Substitutions at a mixed charged and aromatic site on ribosomal protein eL22

The target is the large ribosomal subunit protein eL22 from Malvoideae, and the binder is a nanobody, a single antibody domain of 113 residues. The site poses a mixed chemical problem. Acidic side chains, a lysine, exposed aromatic rings and small aliphatic residues lie close together, mostly in loops, so a binder must satisfy charge and bury greasy surface within the same small area. Every structure and every binding outcome described here is computed; none has been measured.

Target sequence: MSRGSMAGSKGKKKGVTFTIDCWKPVEDKIMDISSLEKFLQERIKVGGKAGALGETVMITREKSKFTVTSDGEFSKRYLKCLTKKYLKKHNVRDWLRVIASDKDRTVYELRYFNIAENEGEEED

Starting nanobody sequence: QVQLQESGGGLVQPGGSLRLSCAASGTSRLSPWMGWYRQAPGKERELVASIRINGVTEYAESVEGRFTISRDNVKNTLYLQMNSLKPEDTAMYYCRDEIRGSWGQGTQVTVSS

Residues are numbered sequentially along each chain. In the starting model, the first binding loop (CDR1) of the nanobody places R29 in a salt bridge with target D94, S31 against W95, P32 against I30 and W95, and W33 against D28. In CDR2, R52 hydrogen-bonds through its side chain to the backbone of D28 and lies over K29 and I30, while E58 forms a salt bridge with K29. In CDR3, I99 rests on Y112 and R100 on I115. This is the first parent sequence, against which the substitutions below are compared.

The first round combines R29F/W33E/I99F. In the parent sequence, R29 pairs with target D94, W33 covers D28 and I99 meets Y112. Binding was evaluated in silico for R29F/W33E/I99F, which hurt predicted binding badly, so the parent sequence stands. The model gives no reliable placement for the new side chains. A likely reason is charge: one substitution removes a positive partner for D94, and another sets a negative group near D28.

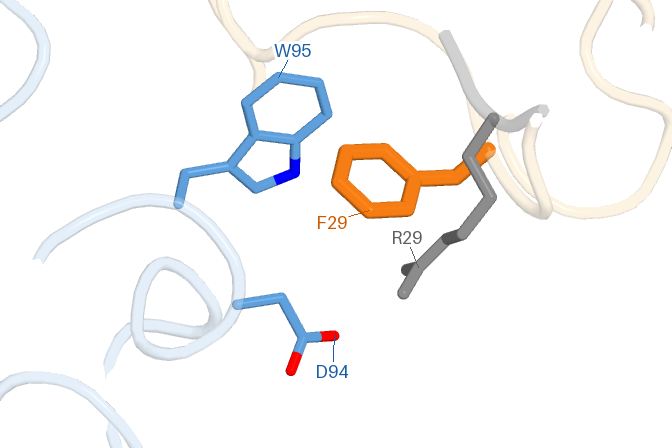
Close-up of R29F laid onto the earlier design's pose, near target D94 and W95, with the old side chain in gray, the new one in orange and the target's residues in blue. Throughout, dashed lines are the polar contacts of just the one model drawn; the description keeps to bonds found in a majority of the models.

The second round joins S31R/N54K. S31 sits against target W95, and N54, in CDR2, makes only slight contact with K29 and I30. The S31R/N54K variant's predicted binding to the target falls far below that of the parent sequence, which is kept. No trustworthy interface emerges for either residue. The pair adds two positive charges, one of them beside K29, and repulsion there may contribute.

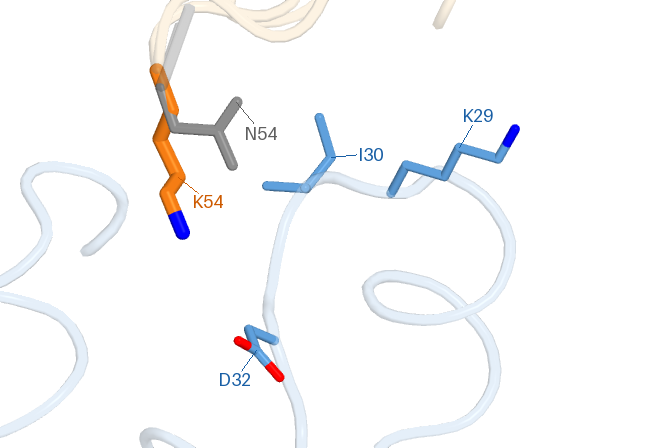
Close-up of N54K laid onto the earlier design's pose, with target K29, I30 and D32.

The third round is R52L/I99L. R52 holds the backbone of target D28 and covers K29 and I30; I99 lies on Y112. With R52L/I99L, the predicted association of this binder with the target seems to deteriorate sharply, and the parent sequence is retained. The new contacts cannot be read with confidence. Leucine at position 52 cannot form the side-chain hydrogen bond that arginine makes, which probably matters.

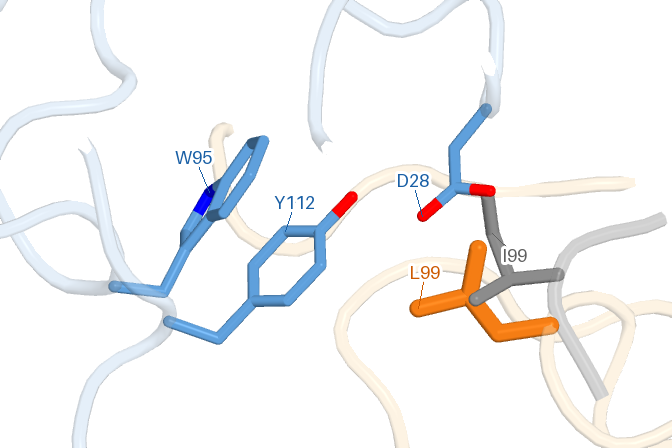
Close-up of I99L, with target D28, W95 and Y112.

The fourth round brings together N54M/T57E/I99F. N54 grazes target K29 and I30, T57 has no lasting contact with the target, and I99 meets Y112. If N54M/T57E/I99F were made, binding would probably be compromised, according to the prediction, though the drop is less severe than in the earlier rounds. The parent sequence remains. With no dependable pose for the variant, the contacts do not explain the loss; phenylalanine's greater bulk at position 99 is one possibility.

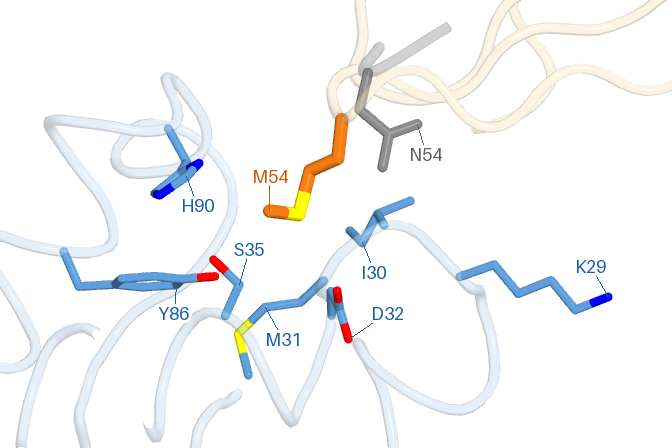
Close-up of N54M, with target K29, I30, M31, D32, S35, Y86 and H90.

The fifth round is P32F/R52D/E58N. P32 touches target I30 and W95, R52 bonds to the backbone of D28 while covering K29 and I30, and E58 pairs with K29. Predicted binding with P32F/R52D/E58N worsens greatly, and the parent sequence is unchanged. The replacements have no well-defined positions. The loss of E58's charge, and with it the salt bridge to K29, is a plausible part of the cause, but the three changes cannot be separated.

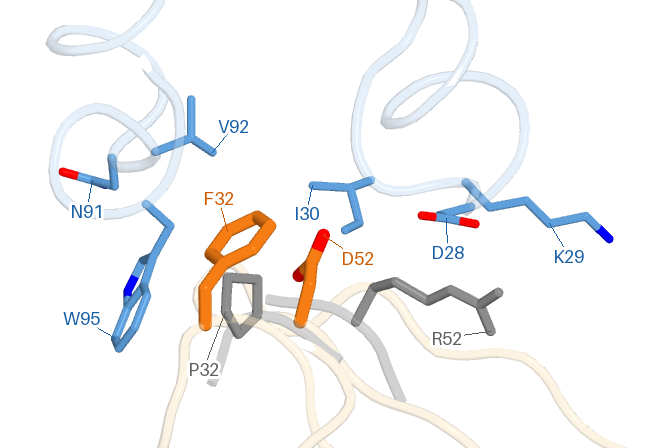
Close-up of P32F and R52D, with target D28, K29, I30, N91, V92 and W95.

The sixth round combines S31R/P32H/R100G. S31 and P32 both meet target W95, P32 also reaches I30, and R100 lies on I115. Binding was evaluated computationally for S31R/P32H/R100G, which hurt it severely in the prediction; the parent sequence carries on. The model does not settle on an interface. Glycine has no side chain with which to replace R100's contact, so lost surface at I115 may be part of the explanation.

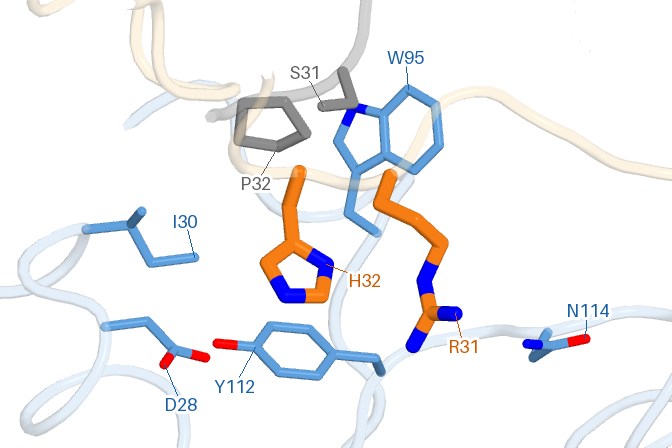
Close-up of P32H and S31R, with target D28, I30, W95, Y112 and N114.

The seventh round is R52D/I99V. Again R52 binds the backbone of target D28 and covers K29 and I30, while I99 meets Y112. The R52D/I99V variant is predicted to underperform the parent sequence by a wide margin, and the parent is kept. Its contacts remain unresolved. Aspartate is shorter than arginine and carries the opposite charge, an awkward substitute beside D28.

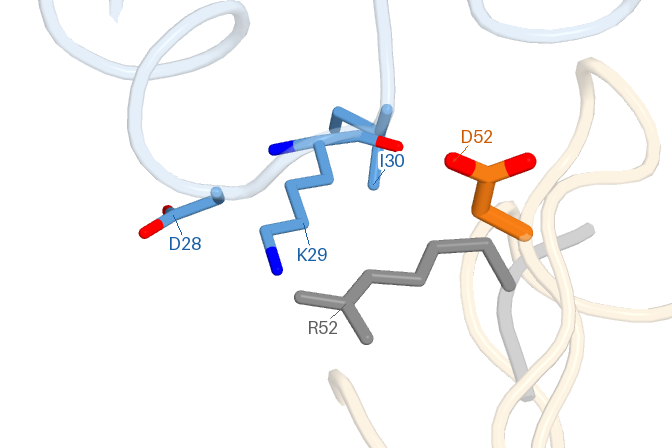
Close-up of R52D, with target D28, K29 and I30.

The eighth round is S31L/R52N. S31 lies against target W95, and R52 makes its hydrogen bond to the D28 backbone and its contacts with K29 and I30. With S31L/R52N, the modelled association seems to deteriorate markedly, leaving the parent sequence in place. No firm contacts can be assigned. Asparagine is polar but much shorter than arginine, so polarity alone may not be enough at position 52.

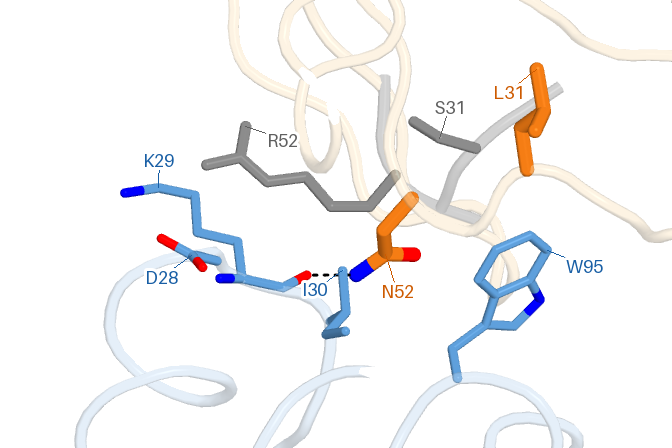
Close-up of R52N and S31L, with target D28, K29, I30 and W95.

The ninth round is S31G/R100F. S31 touches target W95, and R100 rests on I115. If S31G/R100F were made, binding would probably be improved, according to the prediction, and this variant becomes the new parent sequence. G31 keeps only a marginal contact with W95, while F100 now lies against Y112, F113 and N114. The binder also shifts, bringing I53 onto W95 and I99 onto D28. An aromatic ring suits this partly aromatic patch, although the pair was tested together and the gain cannot be assigned to F100 alone.

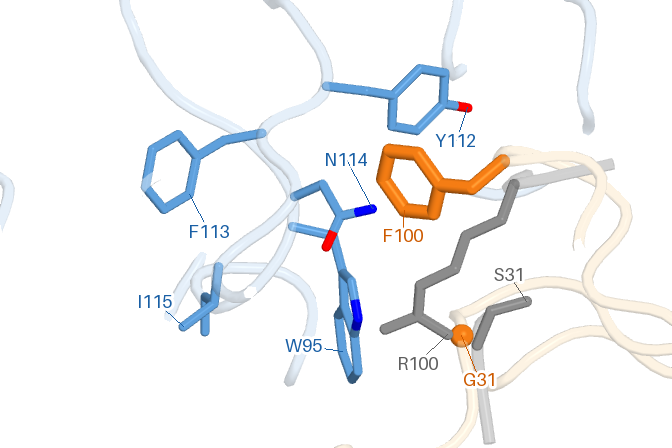
Close-up of R100F and S31G, with target W95, Y112, F113, N114 and I115.

The tenth round applies G31W/P32S/F100L to the new parent. G31 grazes target W95, P32 covers I30 and W95, and F100 meets Y112, F113 and N114. Predicted binding with G31W/P32S/F100L worsens greatly, so the parent sequence is not replaced. The variant's contacts are too uncertain to interpret. Leucine is hydrophobic but lacks an aromatic ring, which may count against it at position 100.

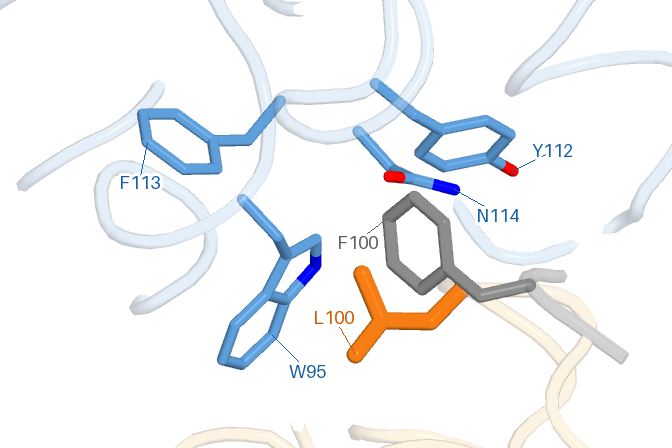
Close-up of F100L, with target W95, Y112, F113 and N114.

The eleventh round is L30P/N54D/F100L. L30 lies at the margin of target W95, N54 now hydrogen-bonds through its side chain to the backbone of K29, and F100 covers Y112, F113 and N114. Binding was evaluated in silico for L30P/N54D/F100L, which hurt it heavily in the prediction; the parent sequence persists. No credible arrangement is available for the new residues. The lost aromatic ring is again a reasonable suspect, but proline's rigidity in CDR1 could contribute as well.

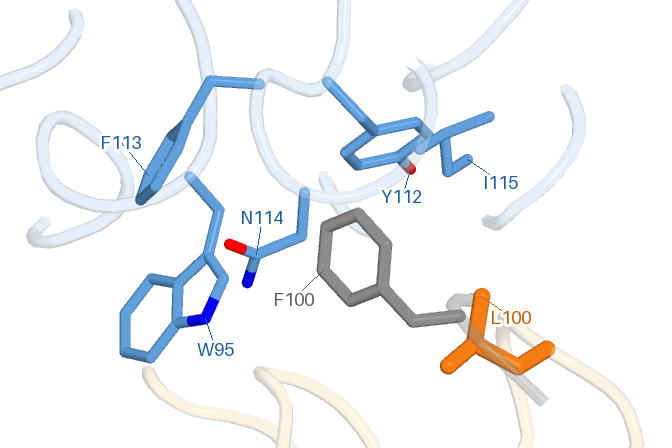
Close-up of F100L, with target W95, Y112, F113, N114 and I115.

The twelfth round is R52M/I53L/F100N. R52 retains its hydrogen bond to the backbone of target D28 and its contacts with K29 and I30, I53 touches N91 and W95, and F100 meets Y112, F113 and N114. The R52M/I53L/F100N variant is predicted to fall far short of the parent sequence, which stays. The model leaves the replacement contacts undefined. Methionine is long but uncharged, so length without arginine's charge and hydrogen-bonding capacity may not suffice at position 52.

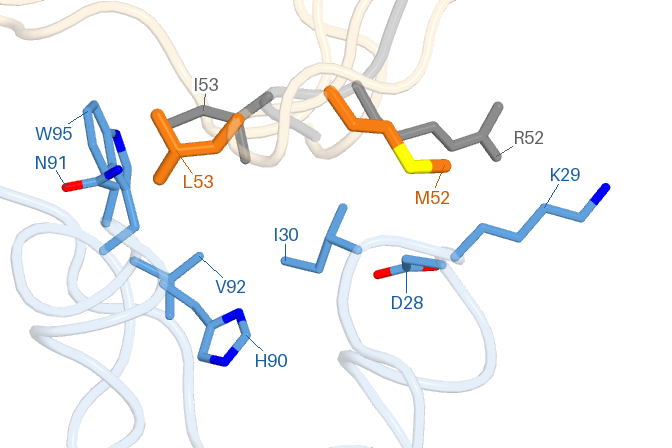
Close-up of R52M and I53L, with target D28, K29, I30, H90, N91, V92 and W95.

The thirteenth round is G26N/S28R/L30M, all in CDR1. G26 and S28 have no steady contact with the target, and L30 only skims W95. With G26N/S28R/L30M, the predicted association seems to improve, and this variant becomes the parent sequence. R28 forms a salt bridge with target D94 and lies against I115; N26 lightly meets A116, and M30 still skims W95. The added opposite charge near D94 is the likeliest contributor, though the three substitutions were not tested separately.

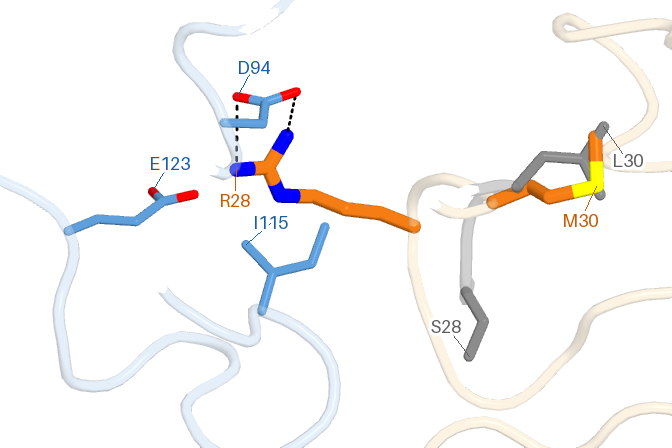
Close-up of S28R and L30M, with target D94, I115 and E123.

The fourteenth round is R29F/G31S/F100R. R29 pairs with target D94 and also touches W95, G31 barely reaches W95, and F100 covers W95, Y112, F113 and N114. If R29F/G31S/F100R were made, binding would probably be strongly compromised, according to the prediction, and the parent sequence holds. Here the new contacts are visible: F29 still touches D94 but without a salt bridge, S31 lies on W95, and R100 has only a slight contact with W95. The pose moves, and I53 exchanges W95 for V92. Losing both a charge pair and most of the aromatic contact plausibly outweighs what S31 gains.

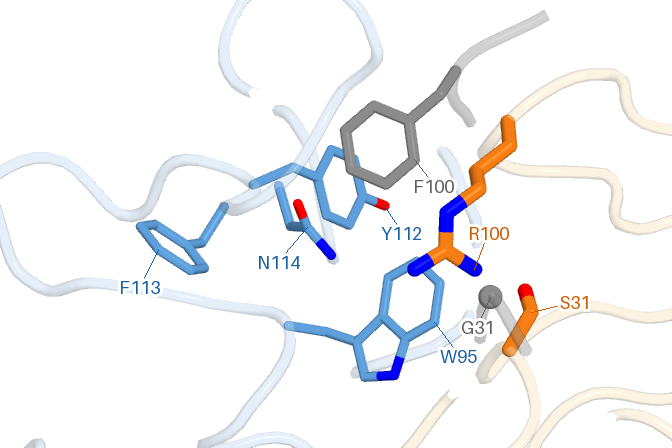
Close-up of F100R and G31S, with target W95, Y112, F113 and N114.

The fifteenth round is R29Y/W33Y/I99F. R29 bridges to target D94 and touches W95, W33 covers D28, and I99 meets D28 and Y112. Predicted binding with R29Y/W33Y/I99F worsens greatly, and the parent sequence is carried forward. The variant yields no contacts that can be trusted. Tyrosine is aromatic and polar but cannot supply arginine's positive charge to D94.

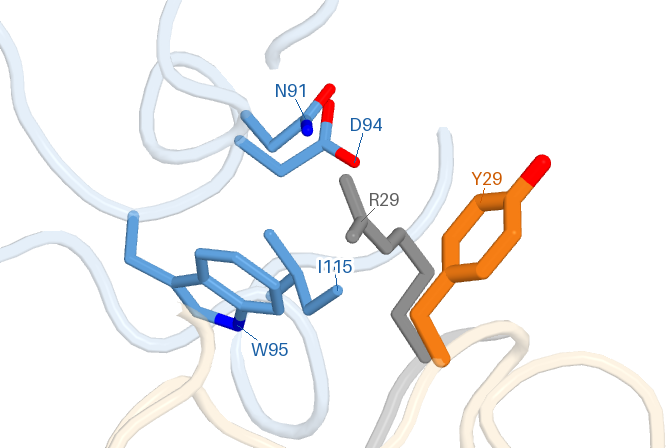
Close-up of R29Y laid onto the earlier design's pose, with target N91, D94, W95 and I115.

The sixteenth round is R28N/G31P/I99T. R28 bridges to target D94 and lies on I115, G31 just reaches W95, and I99 touches D28 and Y112. Binding was evaluated computationally for R28N/G31P/I99T, which hurt it severely in the prediction, so the parent sequence remains. N28 has no lasting contact, P31 keeps a marginal one with W95, and T99 retains Y112 but loses D28. N54 gains a side-chain hydrogen bond to the backbone of K29, which evidently does not compensate in the model. The missing charge at position 28 is a likely factor.

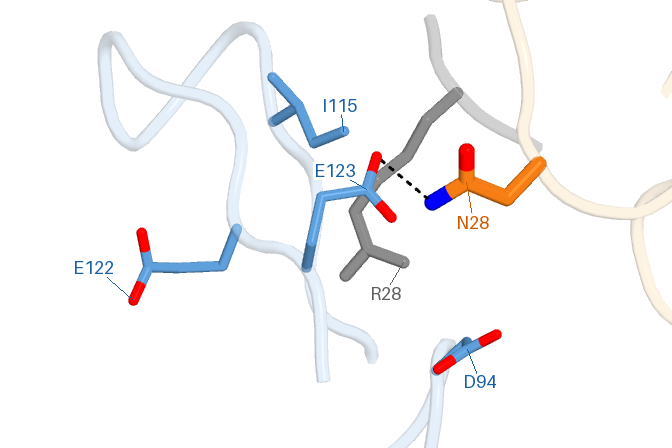
Close-up of R28N, with target D94, I115, E122 and E123.

The seventeenth round is R52L/I99V. R52 anchors to the backbone of target D28 and covers K29 and I30; I99 meets D28 and Y112. The R52L/I99V variant is predicted to underperform the parent sequence by a wide margin and is not adopted. Its interface cannot be resolved. Leucine offers hydrophobic surface but no hydrogen bond, consistent with a need for arginine at position 52.

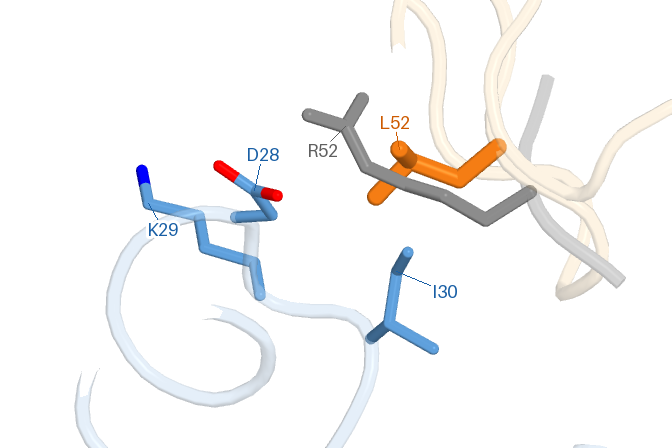
Close-up of R52L, with target D28, K29 and I30.

The best design overall is therefore the one from the thirteenth round, which differs from the starting nanobody by G26N/S28R/L30M/S31G/R100F. It is predicted to bind far better than the start, with moderate confidence in its modelled interface.

Final nanobody sequence: QVQLQESGGGLVQPGGSLRLSCAASNTRRMGPWMGWYRQAPGKERELVASIRINGVTEYAESVEGRFTISRDNVKNTLYLQMNSLKPEDTAMYYCRDEIFGSWGQGTQVTVSS

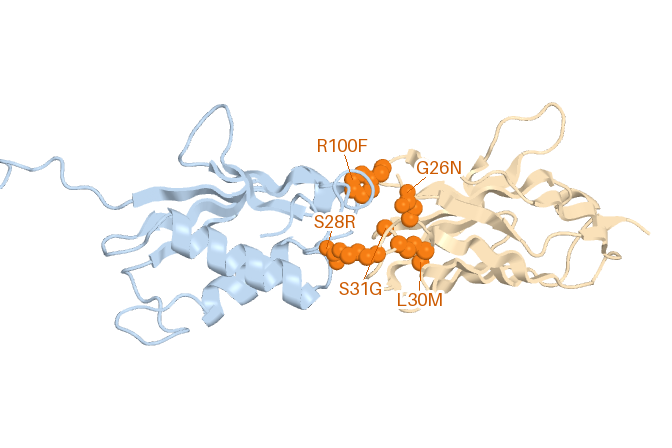
The whole final complex, with the target in pale blue, the binder in pale orange and the side chains that differ from the start shown as orange spheres.

Taken together, the predictions favor a binder that answers each part of this site in kind. Near target D94, they favor positive charge from R28 and R29; the variants that replace either with a neutral residue all fare much worse. At position 52, arginine appears to be needed for its combination of length, charge and hydrogen bonding to the D28 backbone, since leucine, methionine, asparagine and aspartate all appear only in losing variants. E58 offers the matching negative charge for K29, though its one replacement came alongside two others.

Around Y112, F113 and N114, the predictions favor phenylalanine at position 100 over arginine, glycine, leucine or asparagine. I99 is best left alone: phenylalanine, leucine, valine and threonine all accompany losses, which suggests a close fit of size and shape. P32 and W33 also carry contacts that no tested replacement is seen to preserve. Position 31 seems to call for a small residue beside W95, with glycine present in the best design and arginine, leucine, tryptophan and proline only in weaker ones.

What to avoid, on this evidence, is removing the arginines that face D94 and D28, adding positive charge beside K29, or trading the ring at position 100 for a merely greasy side chain. Because every round changed more than one residue, these remain inferences about individual positions, best tested by single substitutions and, ultimately, by measurement.